The target was YtrA, an HTH-type transcriptional repressor from Bacillota, and the sequence used may represent just one of its domains.

Target sequence: MQLKDQIKCAIATGRLRPGEQLPTVRQLAVELRINPNTVSRVYSELEREGLLATRQGKGSFVQEKNVVSPALPVLEKLIDDLLVRALELGFSIDQVMDILQKKVKEAEPIGPEKGKRE

The binder was a 94-residue minibinder with this starting sequence: SKKKKLRKKLRKKIKKGAKRLYKIQKEEYKNNPRKLRIARRTYRRLLRRYLRRVDRAAAGGGAGEADLEDLAERSDPSYALIFFLLFNQMLQNQ

Structure prediction before any mutation:
């Protein structure tokens, strides 16, 4: 979903920082001229993924980075497994990092991938 | 008047959000003159559109007051996000 990815991009790039407030579902739907149910679903998905937090009576906020997420150990195990499996398949750490960087750039709305390793 | 004071406050808030966004975009695209030019033009256009919307709402009757209050309730970072998302929509439609 493009809206979800764009909000994730805004958070990742610092355009929206930890602890900052998002527009309400209604406000964003009006400004973008999209269905409020779409915005509501995107906000709910981002909250479930740990990127947003709802503050009762105050709306949706970017999750604080200094809050320890109960999902962090799960993410760490996934990354560990990725590295083990990649090495078993014959890839070096450098190759894994190159592939990850390529996939991250493919998710961004900017131009063609650079011709060197990064 | 109340509307005049709210208009000034809201224009300042919108300018602050746009400036924050453009500061980040300028650094991000510093080595991409084409994207930097598009970003600069687009943010000026969006900023002008929103400032005119505020001025129109401030000049209107009771319906204008409600729109003005809604715009004022938005946080400064909300305007930066809204402008970023609108910018991306404009890129997709080109």
């Amino acid at each position: 979903m493009q809206l979800k990815d764009q909000i994730k991009c805004a958070i990742a790039t610092g355009r929206l920082r930890p602890g900052e407030q998002l527009p309400t579902v209604r406000q964003l739907a009006v400004e973008l001229r999209i269905n409020p149910n779409t915005v509501s679903r995107v906000y709910s998905e981002l909250e479930r993924e740990g990127l947003l937090a709802t503050r009762q009576g105050k709306g949706s906020f970017v999750q604080e980075k200094n809050v320890v997420s109960p999902a962090l150990p799960v993410l760490e195990k996934l990354i560990d497994d990725l590295l083990v499996r990649a090495l078993e398949l014959g890839f070096s750490i450098d190759q894994v990092m190159d592939i990850l960087q390529k996939k991250v750039k493919e998710a961004e709305p900017i131009g063609p991938e650079k011709g060197k390793r990064e | 008047s109340k509307k005049k004071k709210l208009r000034k406050k809201l224009r300042k808030k919108i300018k602050k959000g746009a400036k924050r966004l453009y500061k980040i975009q300028k650094e991000e695209y510093k080595n991409n003159p084409r994207k930097l030019r598009i970003a600069r033009r687009t943010y000026r256009r969006l900023l002008r559109r929103y400032l005119r919307r505020v001025d129109r709402a401030a000049a209107g009757g009771g319906a204008g007051e409600a729109d003005l209050e809604d715009l004022a309730e938005r946080s400064d970072p909300s305007y930066a996000l809204i402008f970023f998302l609108l910018f991306n929509q404009m890129l997709q439609n080109q």

The site lay near the target's N-terminus. It took in a helical stretch including Leu3, Gln6 and Ala10, a loop carrying Arg15 through Pro23, and a further helix bearing Arg26, Gln27, Glu31 and Leu32.

Nothing here was measured: the structures were computed, and each effect came from comparing modelled interfaces. Every variant was a single substitution in the baseline, meaning the best design up to that point.

## Variant 1: Q25Y

Gln25, in the binder's first helix, hydrogen-bonded to the target's Arg15. Relative to the baseline, Q25Y seemed to disfavor complex formation in the model, and it was set aside.

Tyrosine kept the hydrogen bond and also lay against Arg15, but the binder shifted. Its Arg20 lost a salt bridge to the target's Glu20, and its Leu21 left Arg15. New salt bridges, from binder Lys35 and Arg49 to target Glu113 and Glu31 respectively, did not compensate. The ring was probably too bulky for the original arrangement.

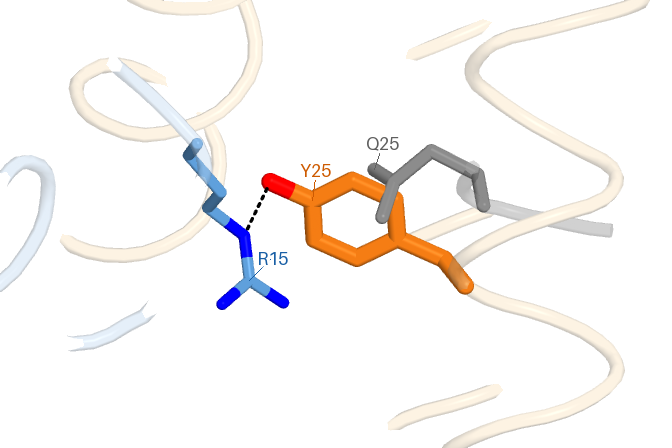
Q25Y beside the target's Arg15, with the old side chain in gray, the new one in orange and target residues in blue. The close-ups each come from a single predicted structure, whose polar contacts are dashed; some don't hold up in repeat predictions, and the text doesn't count them.

## Variant 2: P77G

Pro77, early in the binder's fourth helix, rested against the target's Glu20. With P77G, predicted binding moved upward, and this variant became the baseline.

Glycine only grazed the target's Arg15, Leu16 and Glu20. Elsewhere, the binder's Asp70 gained a hydrogen bond to target Gln27, while its Leu81 slipped off target Pro23. Removing the rigid proline ring may have let the helix settle more comfortably against the target's loop.

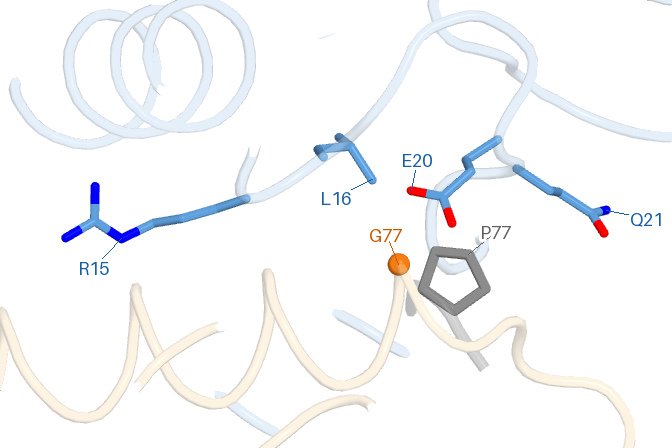
P77G with the target's Arg15, Leu16, Glu20 and Gln21.

## Variant 3: L85F

Leu85, in the binder's fourth helix, sat in a largely hydrophobic patch formed by the target's Leu3, Gln6, Leu28 and Leu32. L85F was predicted to be a strongly affinity-reducing change, so leucine stayed.

Phenylalanine touched the same residues and also reached target Ile7, and the binder's Leu81 returned to target Pro23. These contacts did not explain the drop. Possibly the larger, flat ring fitted poorly in a space suited to a branched aliphatic side chain.

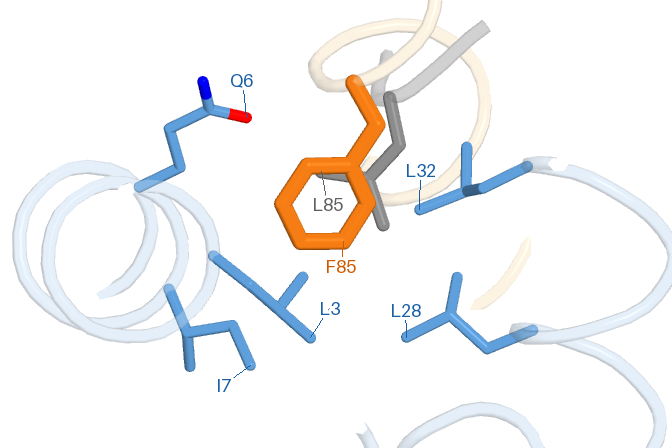
L85F among the target's Leu3, Gln6, Ile7, Leu28 and Leu32.

## Variant 4: Y50T

Tyr50, in the binder's second helix, leaned on the target's Glu31 and hydrogen-bonded to it. With Y50T in place, recognition of the target was expected to deteriorate, and the substitution was dropped.

Threonine made no lasting contact. The binder also lost the salt bridge from its Arg74 to Glu31 and the hydrogen bond from its Asp70 to target Gln27, despite some added packing on the target's loop. Threonine has a hydroxyl too, but presumably could not carry it far enough to reach Glu31.

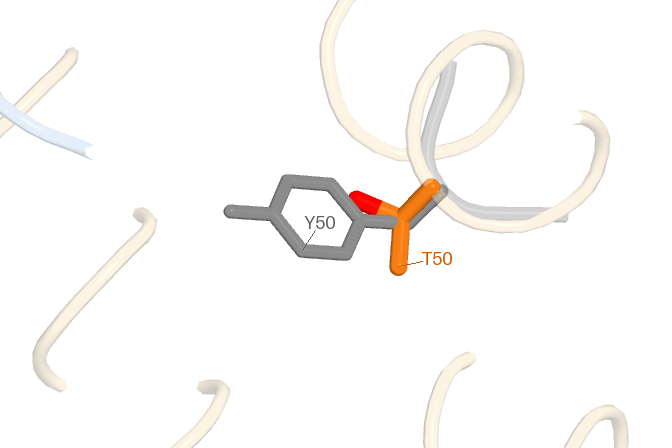
Y50T with the old binder superimposed on the new pose and no target residue near enough to be drawn.

## Variant 5: R74Y

Arg74, in the binder loop preceding the fourth helix, lay against the target's Gln27 and formed a salt bridge with its Glu31. Engineered into the baseline, R74Y tightened modelled binding, and it was carried forward alongside P77G.

Tyrosine spread across the target's Pro23, Gln27 and Glu31 and hydrogen-bonded to Glu31. The binder's Glu73 also picked up a hydrogen bond to Gln27. A ring that covered more surface while still offering the carboxylate a donor was apparently worth more than the charge pair.

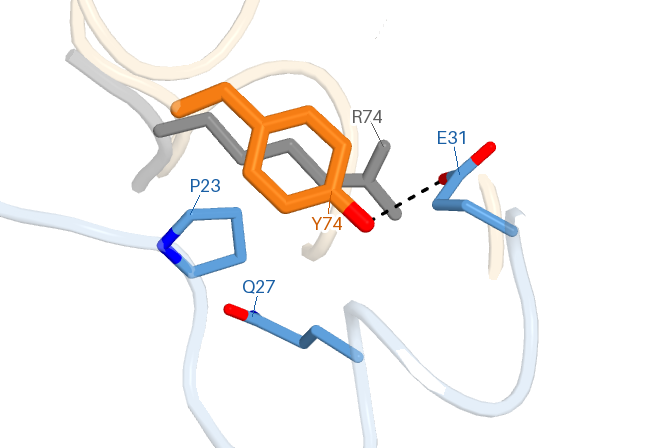
R74Y with the target's Pro23, Gln27 and Glu31.

## Variant 6: S78A

Ser78, in the binder's fourth helix, hydrogen-bonded to the backbone of the target's Gln21 and touched its Pro23. What S78A did to predicted binding was reduce it, so serine was retained.

Alanine still touched Pro23 but had no hydroxyl for the backbone bond. The link from binder Asp70 to target Gln27 also disappeared. The serine hydroxyl likely helped fix the helix against the target's loop.

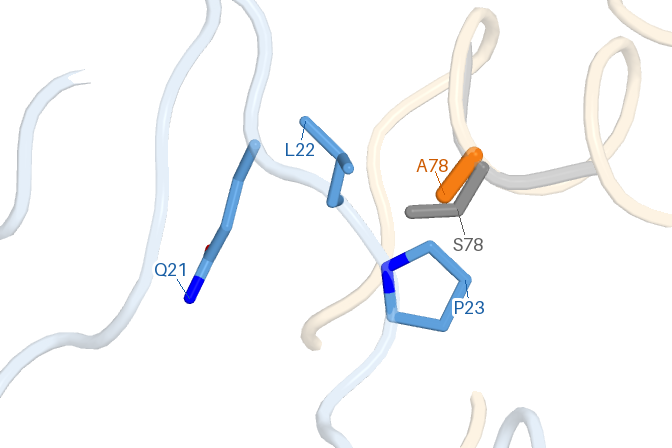
S78A next to the target's Gln21, Leu22 and Pro23.

## Variant 7: A80D

Ala80, in the binder's fourth helix, only brushed the target's Arg15. Compared with the baseline, A80D appeared to strongly disfavor the modelled complex, and it was rejected.

Aspartate pressed against Arg15 without forming a salt bridge. Meanwhile the binder's Arg20 lost its hydrogen bond to the Arg15 backbone, its packing on target Arg17 and its salt bridge to target Glu20. An acid near an arginine can look attractive, but this one seemed to disrupt an existing polar network without gaining a charge partner.

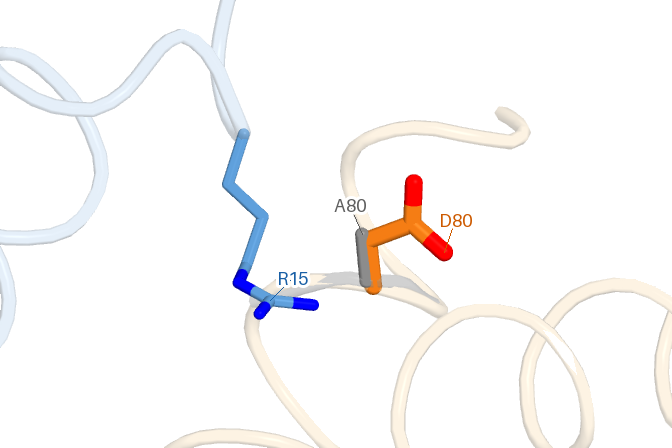
A80D beside the target's Arg15.

## Variant 8: L86M

Leu86, in the binder's fourth helix, made hydrophobic contact with the target's Leu32. The predicted direction of binding for L86M was downward, and the baseline stood.

Methionine lay against target Glu31 instead. The binder's Tyr74 lost its hold on Glu31 and hydrogen-bonded to target Gln27, which binder Glu73 released. The longer, more flexible side chain probably gave up a good leucine pairing and crowded the residues around Glu31.

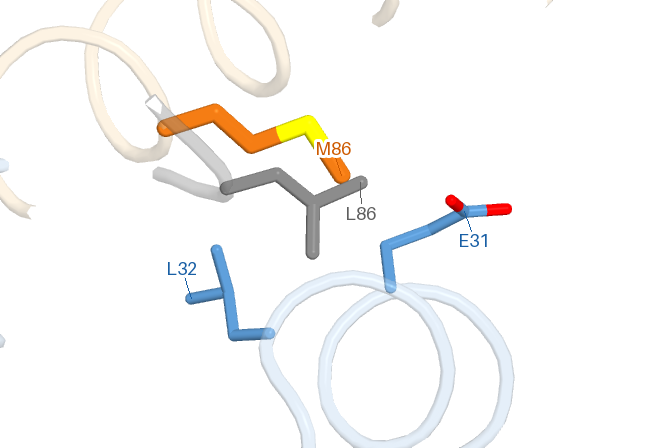
L86M with the target's Glu31 and Leu32.

## Variant 9: R53Q

Arg53, in the binder's second helix, formed a salt bridge with the target's Glu31. In the computed complex, R53Q was an affinity-reducing change, and it was not kept.

The shorter, neutral glutamine found no stable partner. The binder's third helix suffered as well: Asp70 let go of target Arg26 and Gln27, and Glu73 let go of Gln27. The salt bridge may therefore have helped position that whole side of the binder.

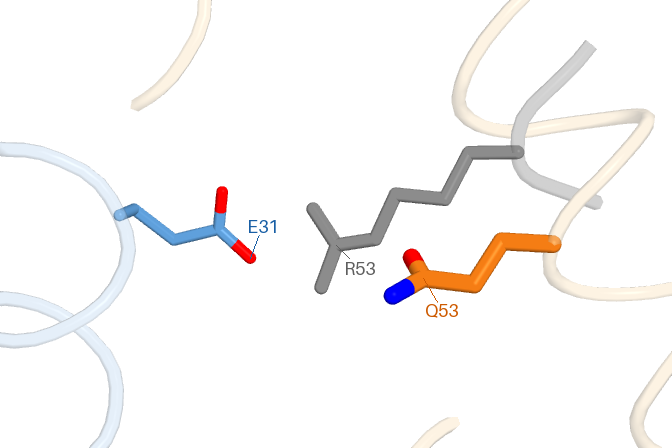
R53Q near the target's Glu31.

## Variant 10: Y74S

The binder's Tyr74, introduced in variant 5, covered the target's Pro23, Gln27 and Glu31 and hydrogen-bonded to Glu31. Recognition was predicted to deteriorate under Y74S, so tyrosine remained.

Serine made only glancing contact with Gln27, and the binder's Asp70 and Glu73 both lost their hydrogen bonds to that residue. Together with the arginine comparison, this suggested that the position rewarded reach and a broad packing face, which a hydroxyl alone could not supply.

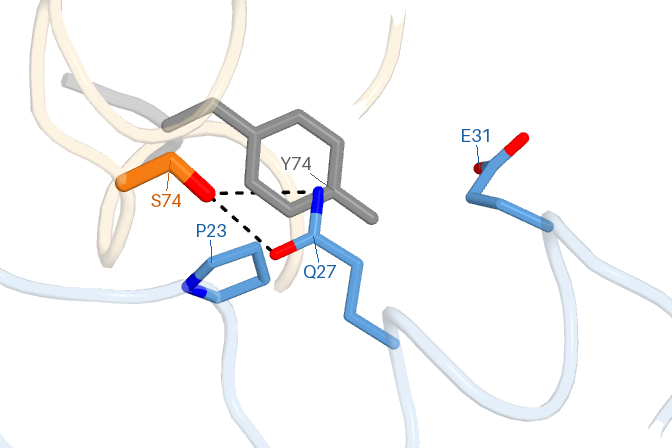
Y74S with the target's Pro23, Gln27 and Glu31.

## Variant 11: E28A

Glu28, in the binder's first helix, made a salt bridge with the target's Arg15. Introducing E28A loosened predicted binding, and the baseline was unchanged.

Alanine had no persistent contact, and the binder's Leu21 came away from Arg15. Binder Gln25 regained its hydrogen bond to Arg15, which had lapsed in the baseline, but a neutral partner was apparently no replacement for the carboxylate.

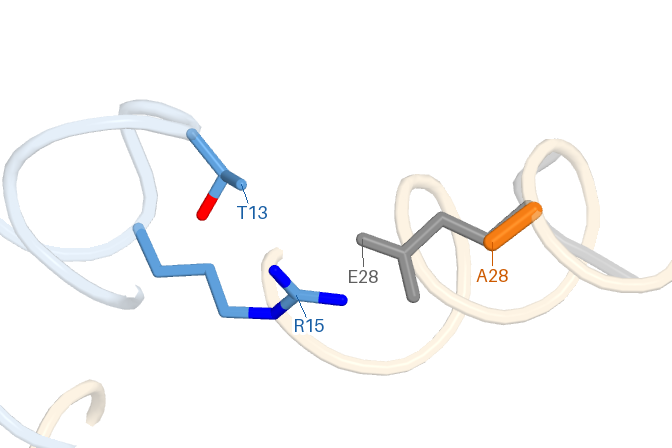
E28A with the target's Thr13 and Arg15.

## Variant 12: Q89V

Gln89, late in the binder's fourth helix, lay against the target's Leu32 and hydrogen-bonded to its backbone. The effect of Q89V on computed binding was a large reduction, and it was discarded.

Valine did not engage the target consistently. The binder's Asn88 left target Gln6, and its Asp70 lost the bond to target Gln27, although the Gln25 bond to target Arg15 returned. Glutamine's long polar side chain likely anchored this end of the helix. Valine cannot make such a bond and is also a poorer helix former.

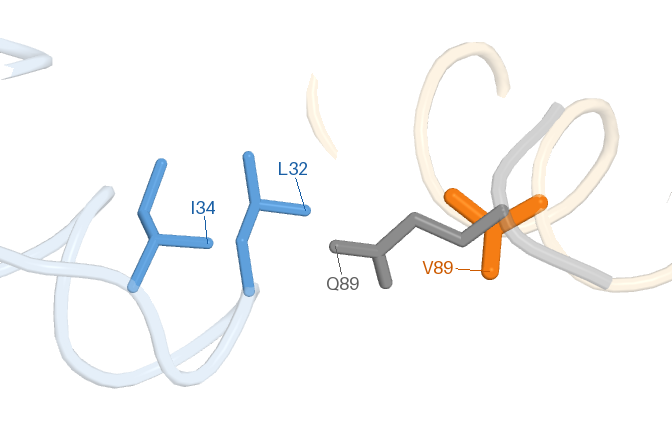
Q89V near the target's Leu32 and Ile34.

## Variant 13: L21V

Leu21, in the binder's first helix, packed against the target's Arg15. Relative to the baseline, L21V seemed to favor complex formation in the prediction, and it joined P77G and R74Y in the new baseline.

Valine scarcely reached Arg15, while the binder's Gln25 recovered its hydrogen bond to that residue. The smaller side chain may have left Arg15 more room to meet its polar partners, though the contacts gave only weak support for this explanation.

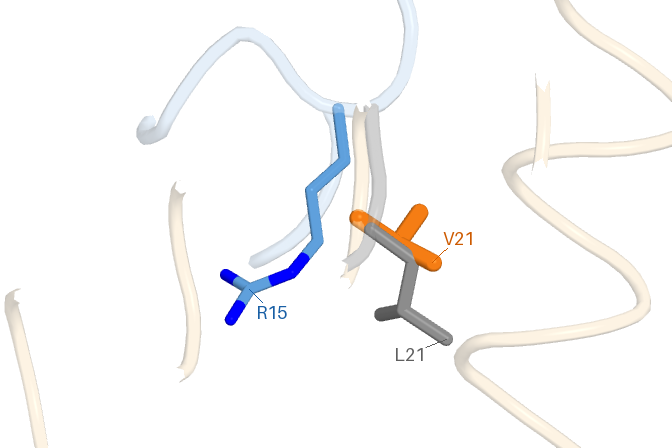
L21V beside the target's Arg15, with the old binder superimposed on the new pose.

## Variant 14: Q25S

The binder's Gln25 was again hydrogen-bonded to the target's Arg15. With Q25S, predicted binding showed no clear movement either way, and glutamine was kept.

Serine made the same hydrogen bond, and no other contacts changed. Read alongside Q25Y, this suggested that a small or slender polar side chain was sufficient here, whereas a bulky ring was hard to accommodate.

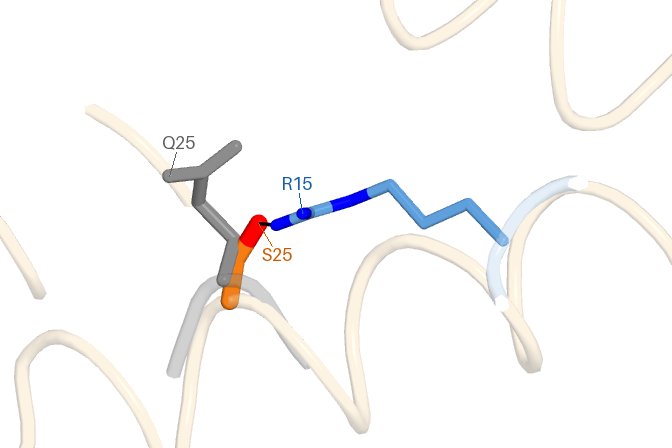
Q25S beside the target's Arg15.

## Variant 15: D67L

Asp67, in the binder's third helix, had no regular contact with the target. D67L was computed to be a sharply affinity-reducing change, and it was not adopted.

Leucine did not engage the target either, but the binder's Asp70 lost its salt bridge to target Arg26, and its Glu73 lost the hydrogen bond to target Gln27. The effect thus appeared indirect. Asp67 may have stabilized its helix or added to the negative charge facing Arg26.

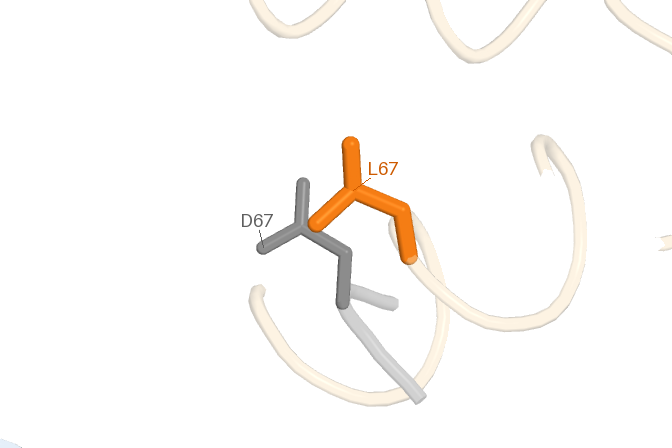
D67L, with no target residue close enough to be drawn.

## Variant 16: L86K

The binder's Leu86 still rested on the target's Leu32. Recognition was expected to weaken with L86K, and leucine was retained.

Lysine left Leu32 and hydrogen-bonded to the backbone of target Glu31, while binder Asn88 gained a bond to target Gln6. However, the binder's Gln25 and Glu73 lost their hydrogen bonds, and its Tyr74 came off target Pro23. As with methionine, trading the Leu32 contact for one with Glu31 seemed a poor exchange.

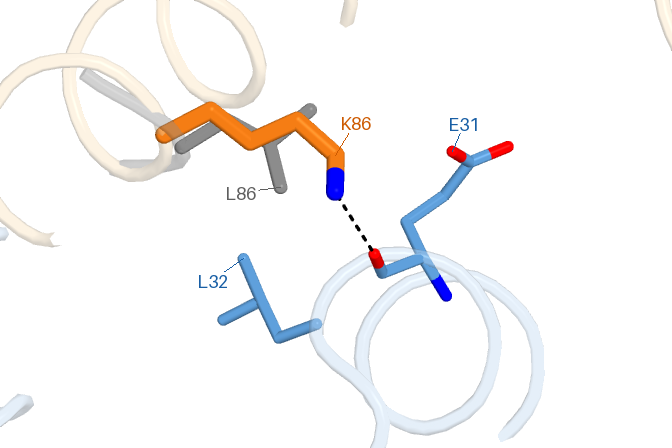
L86K with the target's Glu31 and Leu32.

## The final design

The best design overall was variant 13, carrying L21V, R74Y and P77G. Its interface was modelled with confidence, and its predicted binding was far better than that of the starting design.

Final sequence: SKKKKLRKKLRKKIKKGAKRVYKIQKEEYKNNPRKLRIARRTYRRLLRRYLRRVDRAAAGGGAGEADLEDLAEYSDGSYALIFFLLFNQMLQNQ

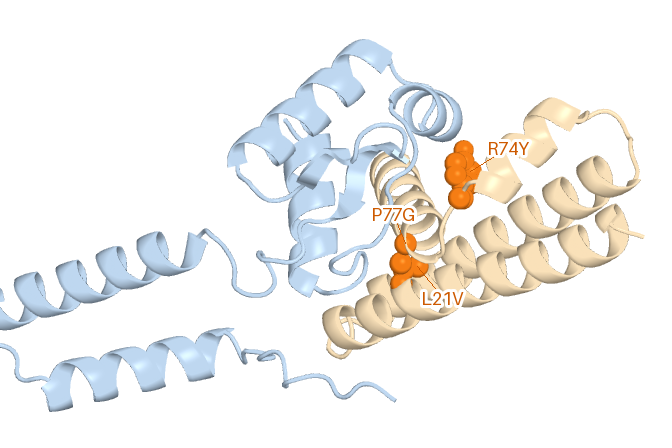
The whole final complex, with the target in pale blue, the binder in pale orange and the side chains that differ from the start as orange spheres.

## What the predictions favored

The binder's fourth helix supplied the hydrophobic core. The predictions favored leucine at binder position 85, among the target's Leu3, Ile7, Leu28 and Leu32, and leucine at 86, against Leu32. Binder Leu81, Ile82 and Phe84 extended this surface but were not varied. On either side, binder Ser78 and Gln89 provided polar side chains that bonded to the target's backbone.

The target's Glu31 was best served by long hydrogen-bond donors on the binder: tyrosine at 50, arginine at 53 and tyrosine at 74. The target's Arg26 and Gln27 were met by binder Asp70 and Glu73, apparently supported by Asp67. Around the target's Arg15, the predictions favored a binder glutamate at 28, glutamine or serine at 25, an undisturbed Arg20, and compact residues nearby: valine at 21, glycine at 77 and alanine at 80.

The changes to avoid in the binder were aromatic bulk at 25 or 85, an acid at 80, long flexible side chains at 86, leucine at 67, and any shortening that left a polar anchor unable to reach its partner.